Biochemist: The target is XdhC, the xanthine dehydrogenase accessory protein, or possibly one domain of it, and the binder is a 70-residue minibinder.

Target sequence: MNGPARSLRTAPNPTFAQGTGQRNRATGAPAPMHIVLFGAGHVGHALVTLLGALPCVVQWVDTRDELFPDECPPNVQPEPTDTPEAVVDAAPPGAYFLVMTHNHALDFSLAAQIMRRRDYAYFGMIGSRTKRVKFERRLAARGVDPARLVEMVCPIGVAGIVDKAPGAIAVAVCAELLQARSGMPVADAKAAASGRARDDVSCAR

Starting binder sequence: NEEKKERKREAKRLFIDFFYYVREGDYEKAKKTYEEFIEKFGDDKNKSKTVEFLREQFEEFEKAYKEQNQ

Predicted starting complex, target first:
Amino acid sequence: MNGPARSLRTAPNPTFAQGTGQRNRATGAPAPMHIVLFGAGHVGHALVTLLGALPCVVQWVDTRDELFPDECPPNVQPEPTDTPEAVVDAAPPGAYFLVMTHNHALDFSLAAQIMRRRDYAYFGMIGSRTKRVKFERRLAARGVDPARLVEMVCPIGVAGIVDKAPGAIAVAVCAELLQARSGMPVADAKAAASGRARDDVSCAR
Amino acid sequence: NEEKKERKREAKRLFIDFFYYVREGDYEKAKKTYEEFIEKFGDDKNKSKTVEFLREQFEEFEKAYKEQNQ
């Protein structure tokens, strides 16, 4: 009588081994994204509205239960928790991690937790280029391979949208998620759009 | 209270596992997970929209799976 609750978990967070960027052989359709969204502020709310209409399922995480609406889109699971880092650890392989808590200490703690994994499909974080540089330095100091720092997409969202309204930010984020779902290397696309891509990080200078 | 919290965690886990198996194309595990969710939570008034969503998603997945294997 080995009940599911005692021994049945999805596999431990293994190295991402099987491709999920292809059409599902069982259906011929691309699989839905598994999104883990940290933050129930204004951008988080705007984003969930759009995600309700996209091919995804969402774990919507915040420590503050009172920020979640009474009703969510049916593909969205609100998860109030005092331990959001545990949600990173429990997420299935191929998850899309979105970090937008606007608490810099929590954002960094989540970033560090996410970077310990190698099996996510996407990692994006709200913030400025200044925040990105600071976080990259701190992650490198904690032993994160410098070649992996490009995996942390910050600012989150496709380049070229400068409007700061939560709805505009949400549109930019959804577009970037759909690019990642379609197999576009988001880091390369964002670097190309900036026009000063990897040349700025050359150690030769 | 612990039973209520555990029940909520179980519902979330089954929801997440279902979509993971759909993404992997594992029909047998997706079906088993779906059936377990419906058995445990199908009459839960607070989850009626989630139950309907899962039912629609499984029916679509099952139809596509059977068409590919016929």
């Amino acid at each position: 009588m080995n009940g599911p609750a005692r021994s049945l978990r999805t596999a431990p967070n293994p190295t991402f081994a099987q491709g999920t960027g292809q059409r599902n052989r069982a259906t011929g359709a691309p699989a839905p994204m598994h999104i883990v969204l940290f933050g129930a502020g204004h951008v988080g709310h705007a984003l969930v509205t759009l995600l309700g209409a996209l091919p995804c399922v969402v774990q919507w995480v915040d420590t503050r239960d009172e920020l979640f609406p009474d009703e969510c889109p049916p593909n969205v699971q609100p998860e109030p928790t005092d331990t959001p880092e545990a949600v990173v650890d429990a997420a299935p392989p191929g998850a899309y991690f979105l970090v937008m808590t606007h608490n810099h200490a929590l954002d960094f703690s989540l970033a560090a937790q996410i970077m310990r994994r190698r099996d996510y499909a996407y990692f994006g974080m709200i913030g400025s280029r200044t925040k990105r540089v600071k976080f990259e330095r701190r992650l490198a100091a904690r032993g994160v391979d410098p070649a992996r720092l490009v995996e942390m997409v910050c600012p989150i969202g496709v380049a070229g949208i400068v409007d700061k309204a939560p709805g505009a930010i949400a549109v930019a984020v959804c577009a970037e998620l759909l690019q990642a779902r379609s197999g576009m290397p988001v880091a390369d696309a964002k670097a190309a759009a900036s026009g000063r891509a990897r040349d700025d990080v050359s150690c030769a200078r | 209270n612990e039973e209520k919290k555990e029940r909520k965690r179980e519902a979330k886990r089954l929801f997440i596992d279902f979509f993971y198996y759909v993404r992997e194309g594992d029909y047998e595990k997706a079906k088993k997970t779906y059936e377990e969710f419906i058995e445990k939570f199908g009459d839960d008034k607070n989850k009626s929209k989630t139950v309907e969503f899962l039912r629609e998603q499984f029916e679509e997945f099952e139809k596509a799976y059977k068409e590919q294997n016929q």

What is the site like?

Structural biologist: It combines target strands, carrying H34, V57, Q59 and Q77, with loops around N24 to P32, P74 and P92. The binder faces it with helices 1 and 3. Every verdict on binding comes from a predicted interface, so structures and outcomes alike are computed, not measured.

Biochemist: With the starting binder as the working design, what does F15->L do in trial 1?

Structural biologist: Predicted binding is weaker. F15, on binder helix 1, lies against the target's V57, N75 and Q77, while leucine keeps only Q77. Binder F19 picks up target P32, but that apparently cannot replace the reach of the ring.

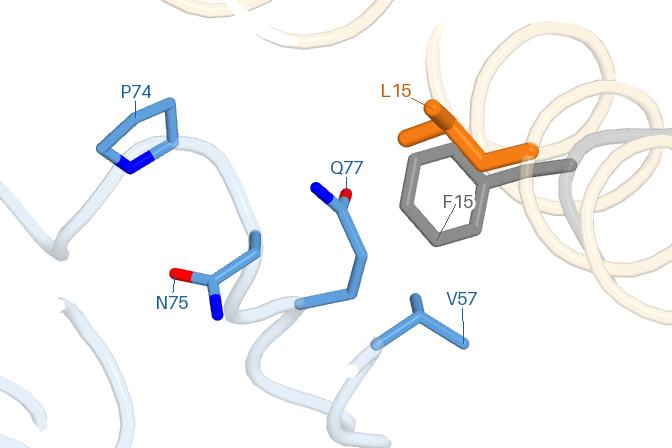
F15->L near target V57, P74, N75 and Q77, with the old side chain gray, the new one orange and target residues blue. Here and below, any dashes link polar atoms that lie close in one sampled model; the text follows the consensus of the predictions, so the two can differ.

Biochemist: Trial 2 combines I16->T and R23->T. What happens?

Structural biologist: The pair underperforms in silico. On helix 1, I16 rests against target H34, Q59 and P92, while binder R23 contacts target A31 and hydrogen-bonds to the P93 backbone. Both threonines merely graze the target, so either substitution could be responsible.

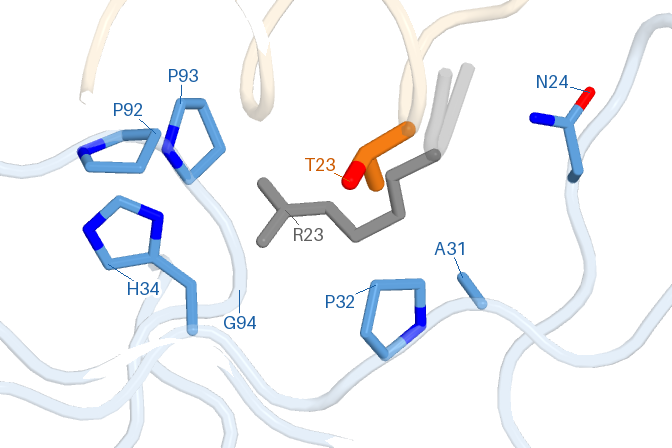
Binder R23->T with target residues including A31, H34 and P93.

Biochemist: And V22->D with F53->N in trial 3?

Structural biologist: The predicted effect is strongly negative. V22 on helix 1 makes a backbone hydrogen bond to target N24, and F53 on helix 3 covers target P74 and N75. The variant cannot be placed reliably, so blaming the loss of nonpolar surface is only an inference.

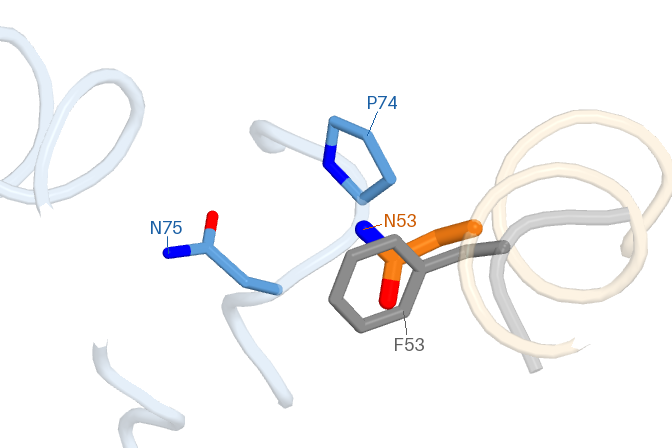
F53->N beside target P74 and N75.

Biochemist: Trial 4 is I16->F. How does it fare?

Structural biologist: Predicted binding is much stronger, and this becomes the working design. Phenylalanine keeps target H34 and Q59, gives up P92, and adds V57, V58 and Q77. A broad, flat ring probably suits this strand surface better than a branched chain. Binder R23 also gains target H34, while it and binder Y20 lose their contacts with target P93.

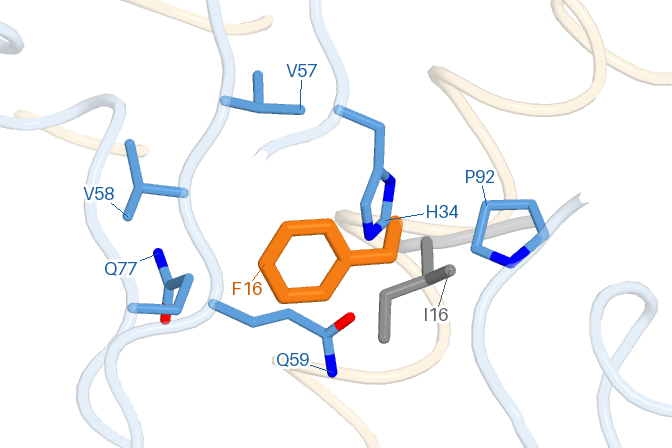
I16->F among target H34, V57, V58, Q59, Q77 and P92.

Biochemist: What about T50->V in trial 5?

Structural biologist: It is predicted to be harmless, but no advance, and is not kept. T50 on helix 3 skims target P74 and Q77. Valine, with a methyl replacing the hydroxyl, sits more fully against P74 without evident benefit.

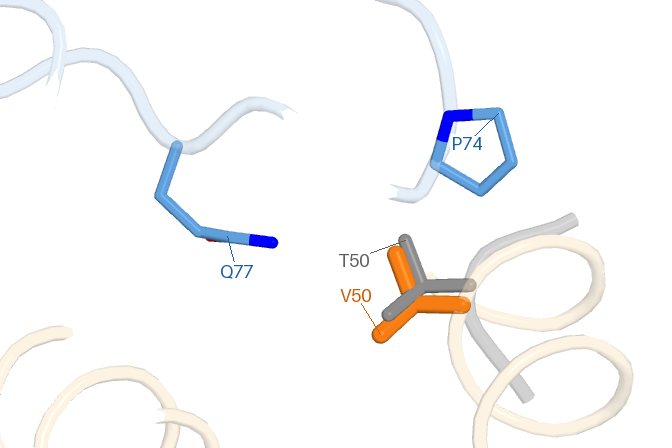
T50->V beside target P74 and Q77.

Biochemist: Trial 6 pairs F15->Q with F19->L. The result?

Structural biologist: It is computed to be highly unfavorable. Both helix 1 rings contact target V57, and F15 also reaches N75 and Q77. Removing them plausibly dismantles a shared nonpolar patch, but the variant has no trustworthy placement to inspect.

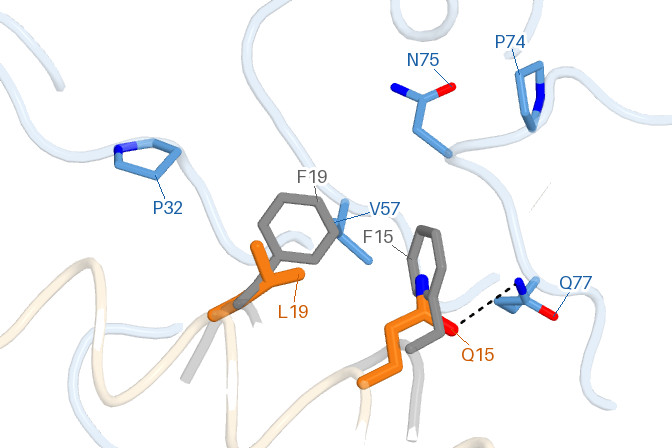
F15->Q and F19->L with target P32, V57, P74, N75 and Q77.

Biochemist: How do F16->H and Q68->Y do in trial 7?

Structural biologist: They underperform badly in silico. Histidine retains target Q59 and Q77 and hydrogen-bonds to E79, but loses H34, V57 and V58. On helix 3, tyrosine extends position 68 from target T27 to A26 and G28. Binder F53 and F61 also lose target V57 and N24, respectively. I suspect the smaller, more polar ring at 16, though this trial cannot separate the substitutions.

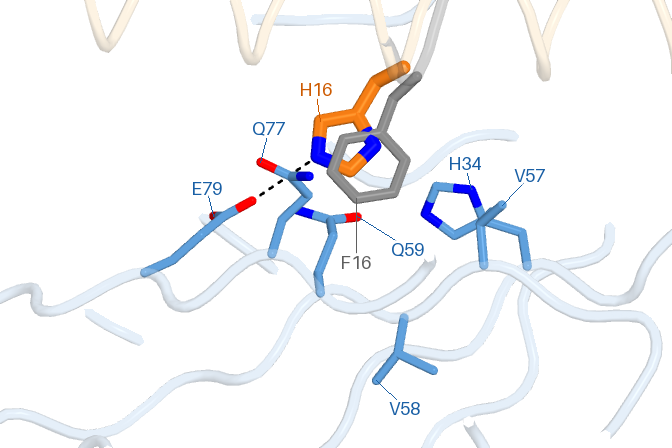
F16->H with target H34, V57, V58, Q59, Q77 and E79.

Biochemist: And trial 8, N46->K?

Structural biologist: The predicted effect is neutral, so the working design stands. Position 46 is in a binder loop, where neither side chain holds a lasting target contact. Binder F61 loses target N24 at no apparent cost.

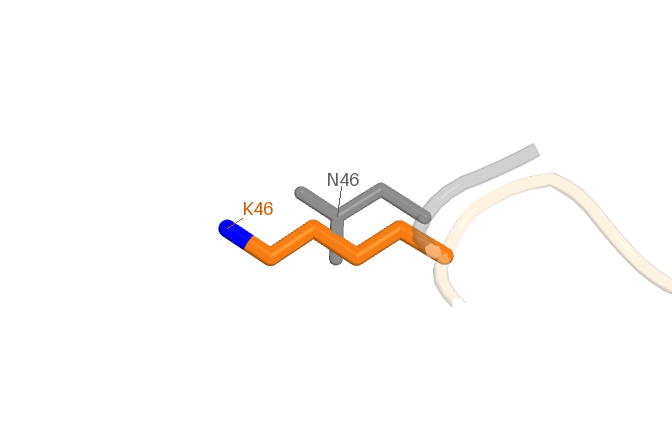
N46->K, with no target residue close enough to draw.

Biochemist: Trial 9 makes F15->N and F16->I. What follows?

Structural biologist: Predicted binding is much weaker. Asparagine only brushes target Q77, and isoleucine returns to target H34, Q59 and P92, undoing the gain of trial 4. Binder K12 trades its hydrogen bond to the target's P78 backbone for a salt bridge with E79, which apparently cannot compensate for losing both rings.

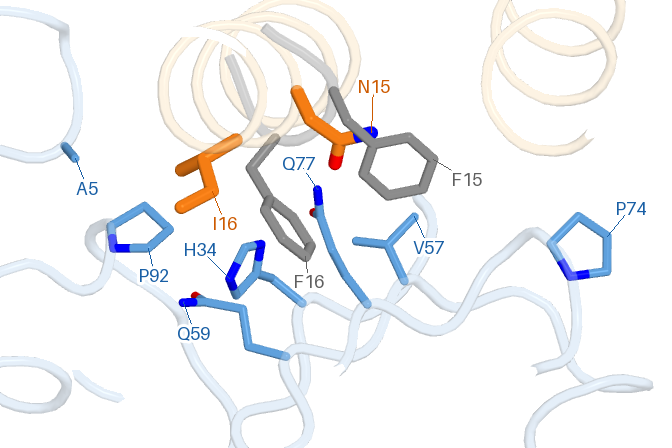
F15->N and F16->I with target residues including H34, V57, Q59 and Q77.

Biochemist: What does F16->M do in trial 10?

Structural biologist: It is predicted to be very harmful. Of the ring's target partners, methionine keeps only Q59. Binder F53 also loses target V57, although binder Y20 gains a hydrogen bond to target S7. Nonpolar character alone seems insufficient at 16, and shape probably matters too.

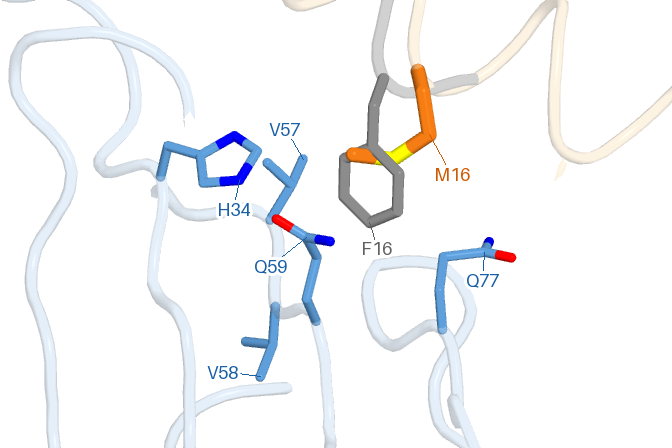
F16->M among target H34, V57, V58, Q59 and Q77.

Biochemist: And Q68->F in trial 11?

Structural biologist: Predicted binding is about the same, and glutamine stays. Like tyrosine, phenylalanine spreads from target T27 onto A26 and G28, so covering more of this loop seems to offer little. That a ring is tolerated here also points toward histidine as the problem in trial 7.

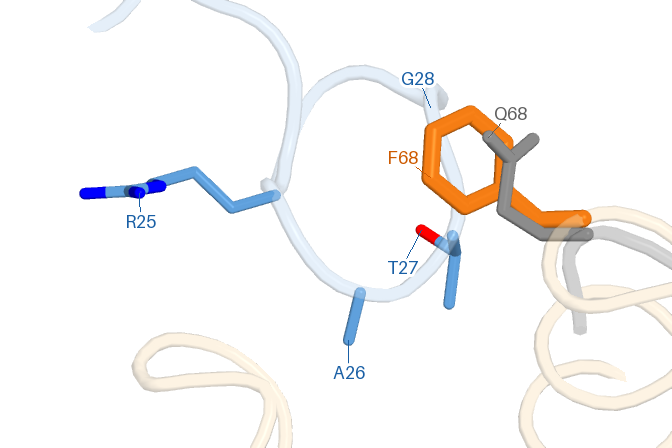
Q68->F beside target R25, A26, T27 and G28.

Biochemist: Trial 12 combines V22->Y and F53->V. How does that compare?

Structural biologist: It outperforms the working design in silico, and both substitutions carry forward. Tyrosine keeps the backbone hydrogen bond to target N24 and adds packing against N24 and A31. Valine holds target P74 but releases V57 and N75. Binder R23 gains contact with target G21 and a backbone-to-backbone hydrogen bond with R25, while binder K49 exchanges its salt bridge to target E71 for contact with P74. Closer engagement of the N24 loop may explain the gain, but neither substitution is tested alone.

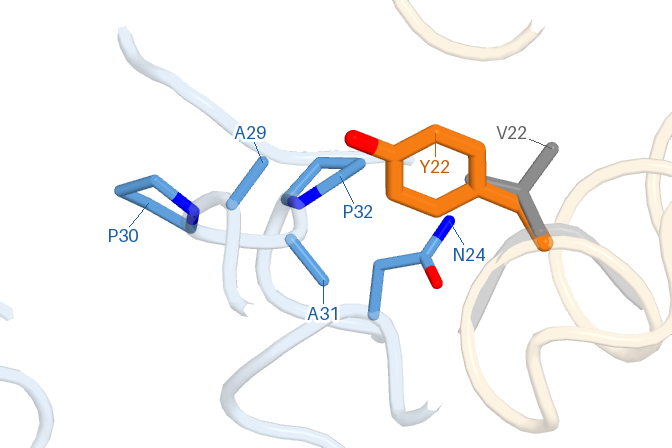
V22->Y with target N24, A29, P30, A31 and P32.

Biochemist: What about K12->R in trial 13?

Structural biologist: The predicted effect is positive, and arginine joins the working design. This helix 1 position keeps its contact with target Q77 and its hydrogen bond to the P78 backbone, while adding packing and a salt bridge with E79. Arginine's longer reach and broad charged group probably let it serve P78 and E79 at once.

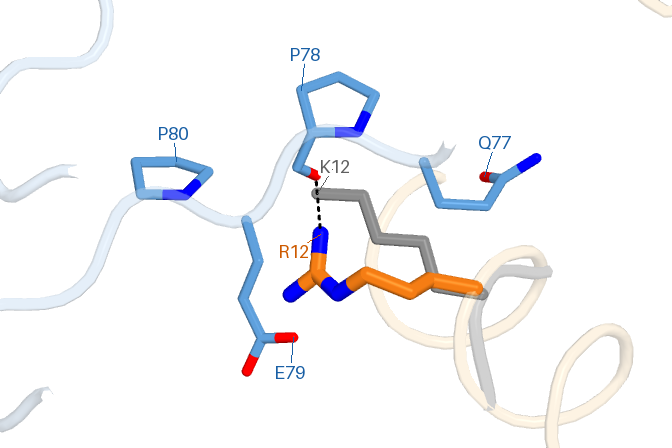
K12->R beside target Q77, P78, E79 and P80.

Biochemist: Trial 14 brings R23->D and F61->S. What happens?

Structural biologist: Together they are computed to be very unfavorable. Binder R23 lies against target G21 and H34 and hydrogen-bonds to the backbones of R25 and P32. F61 on helix 3 covers target N24 and T27. Shorter side chains may leave that loop unsupported, but the variant's placement is too uncertain to tell.

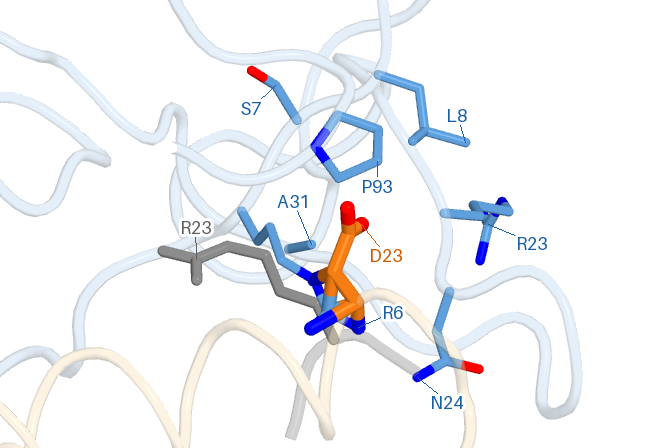
Binder R23->D with target residues including R6, S7, N24 and A31.

Biochemist: And V53->I in trial 15?

Structural biologist: Predicted binding is far weaker. Valine contacts target P74, whereas isoleucine meets target A53 and P55, suggesting a different placement. The contacts do not explain why so small a change does this. Bulk alone is a poor explanation, since earlier designs accommodate phenylalanine here.

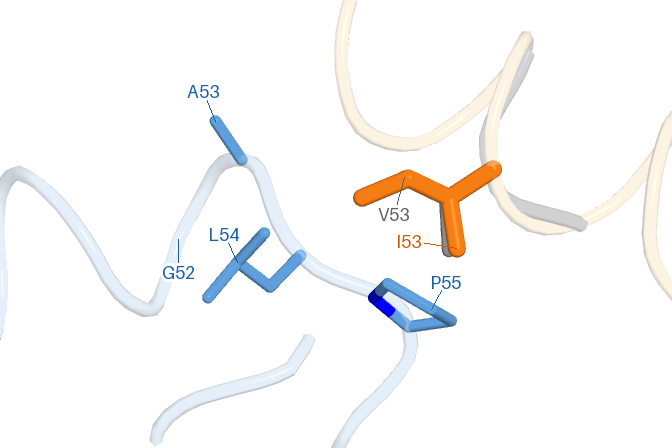
V53->I near target G52, A53, L54 and P55, with the old binder laid onto the new pose.

Biochemist: How does F16->G fare in trial 16?

Structural biologist: Its predicted effect is sharply negative. Glycine has no side chain to span the target strands and only grazes P92. Binder F15 also loses target N75, and binder T50 loses a hydrogen bond to the target's P74 backbone, so the ring may help seat its neighbors.

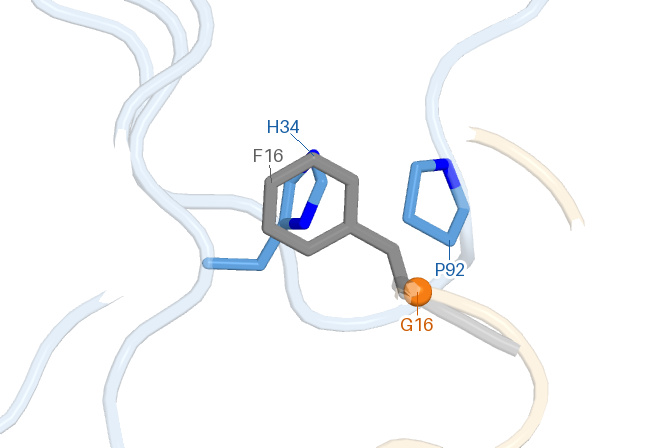
F16->G near target H34 and P92, with the old binder superimposed on the new pose.

Biochemist: Trial 17 pairs R12->D with E24->A. The outcome?

Structural biologist: The pair underperforms by a wide margin in silico. Aspartate keeps target Q77 but loses P78 and E79, and its negative charge may repel E79. Alanine removes the salt bridge from helix 1 to target R25. Binder Y22 and R23 also lose hydrogen bonds to the target loop's backbone. With both charge pairs gone together, their shares are unknown.

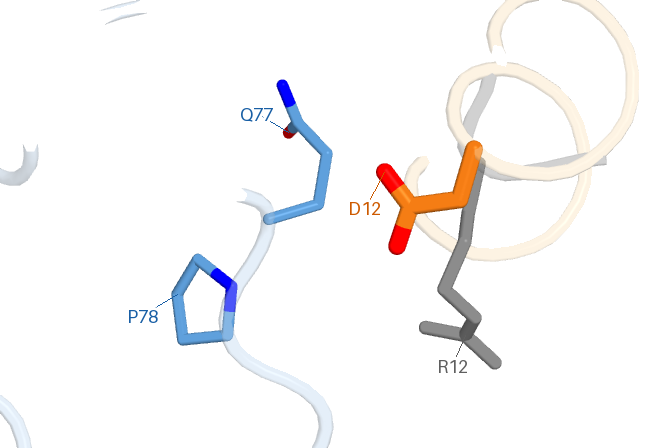
R12->D near target Q77 and P78, with the old binder overlaid on the new pose.

Biochemist: What does F15->Y do in trial 18?

Structural biologist: It is predicted to be harmful. The binder shifts, and tyrosine contacts target P74 and N75, leaving V57 and Q77. New contacts appear, such as binder A11 with target P74, but binder R12 loses target P78 and E79. The added hydroxyl may fit poorly where phenylalanine sits.

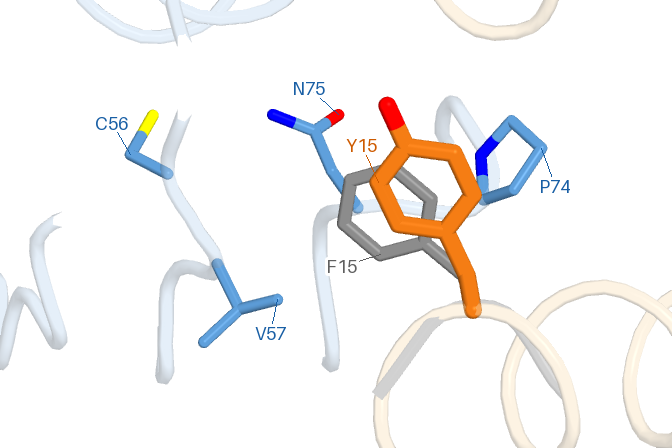
F15->Y near target C56, V57, P74 and N75, with the old binder laid onto the new pose.

Biochemist: Which design comes out best overall?

Structural biologist: The working design from trial 13, carrying K12->R, I16->F, V22->Y and F53->V. Its predicted binding is much stronger than the starting binder's, and its interface is modelled with confidence.

Final binder sequence: NEEKKERKREARRLFFDFFYYYREGDYEKAKKTYEEFIEKFGDDKNKSKTVEVLREQFEEFEKAYKEQNQ

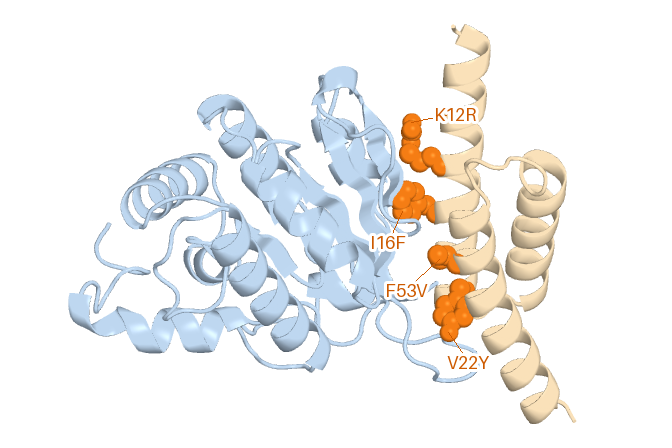
The whole final complex, with the target pale blue, the binder pale orange and side chains that differ from the start as orange spheres.

Biochemist: So what does this target want from a binder?

Structural biologist: The predictions favor an aromatic face on helix 1, with F15, F16 and F19 gathered around target V57. The evidence is clearest for phenylalanine at 16 and 15, since F19 is never changed alone. They also favor arginine at 12, reaching target P78 and E79, and tyrosine at 22 together with valine at 53. Binder R23, E24 and F61 engage the target loop around N24, though their support comes only from paired substitutions. The changes tried alone at 46, 50 and 68 make little difference.

They argue against isoleucine, methionine or glycine at 16, leucine or tyrosine at 15, and isoleucine at 53. Less certainly, they also disfavor acidic residues at 12, 22 and 23, and small polar replacements for the interface rings.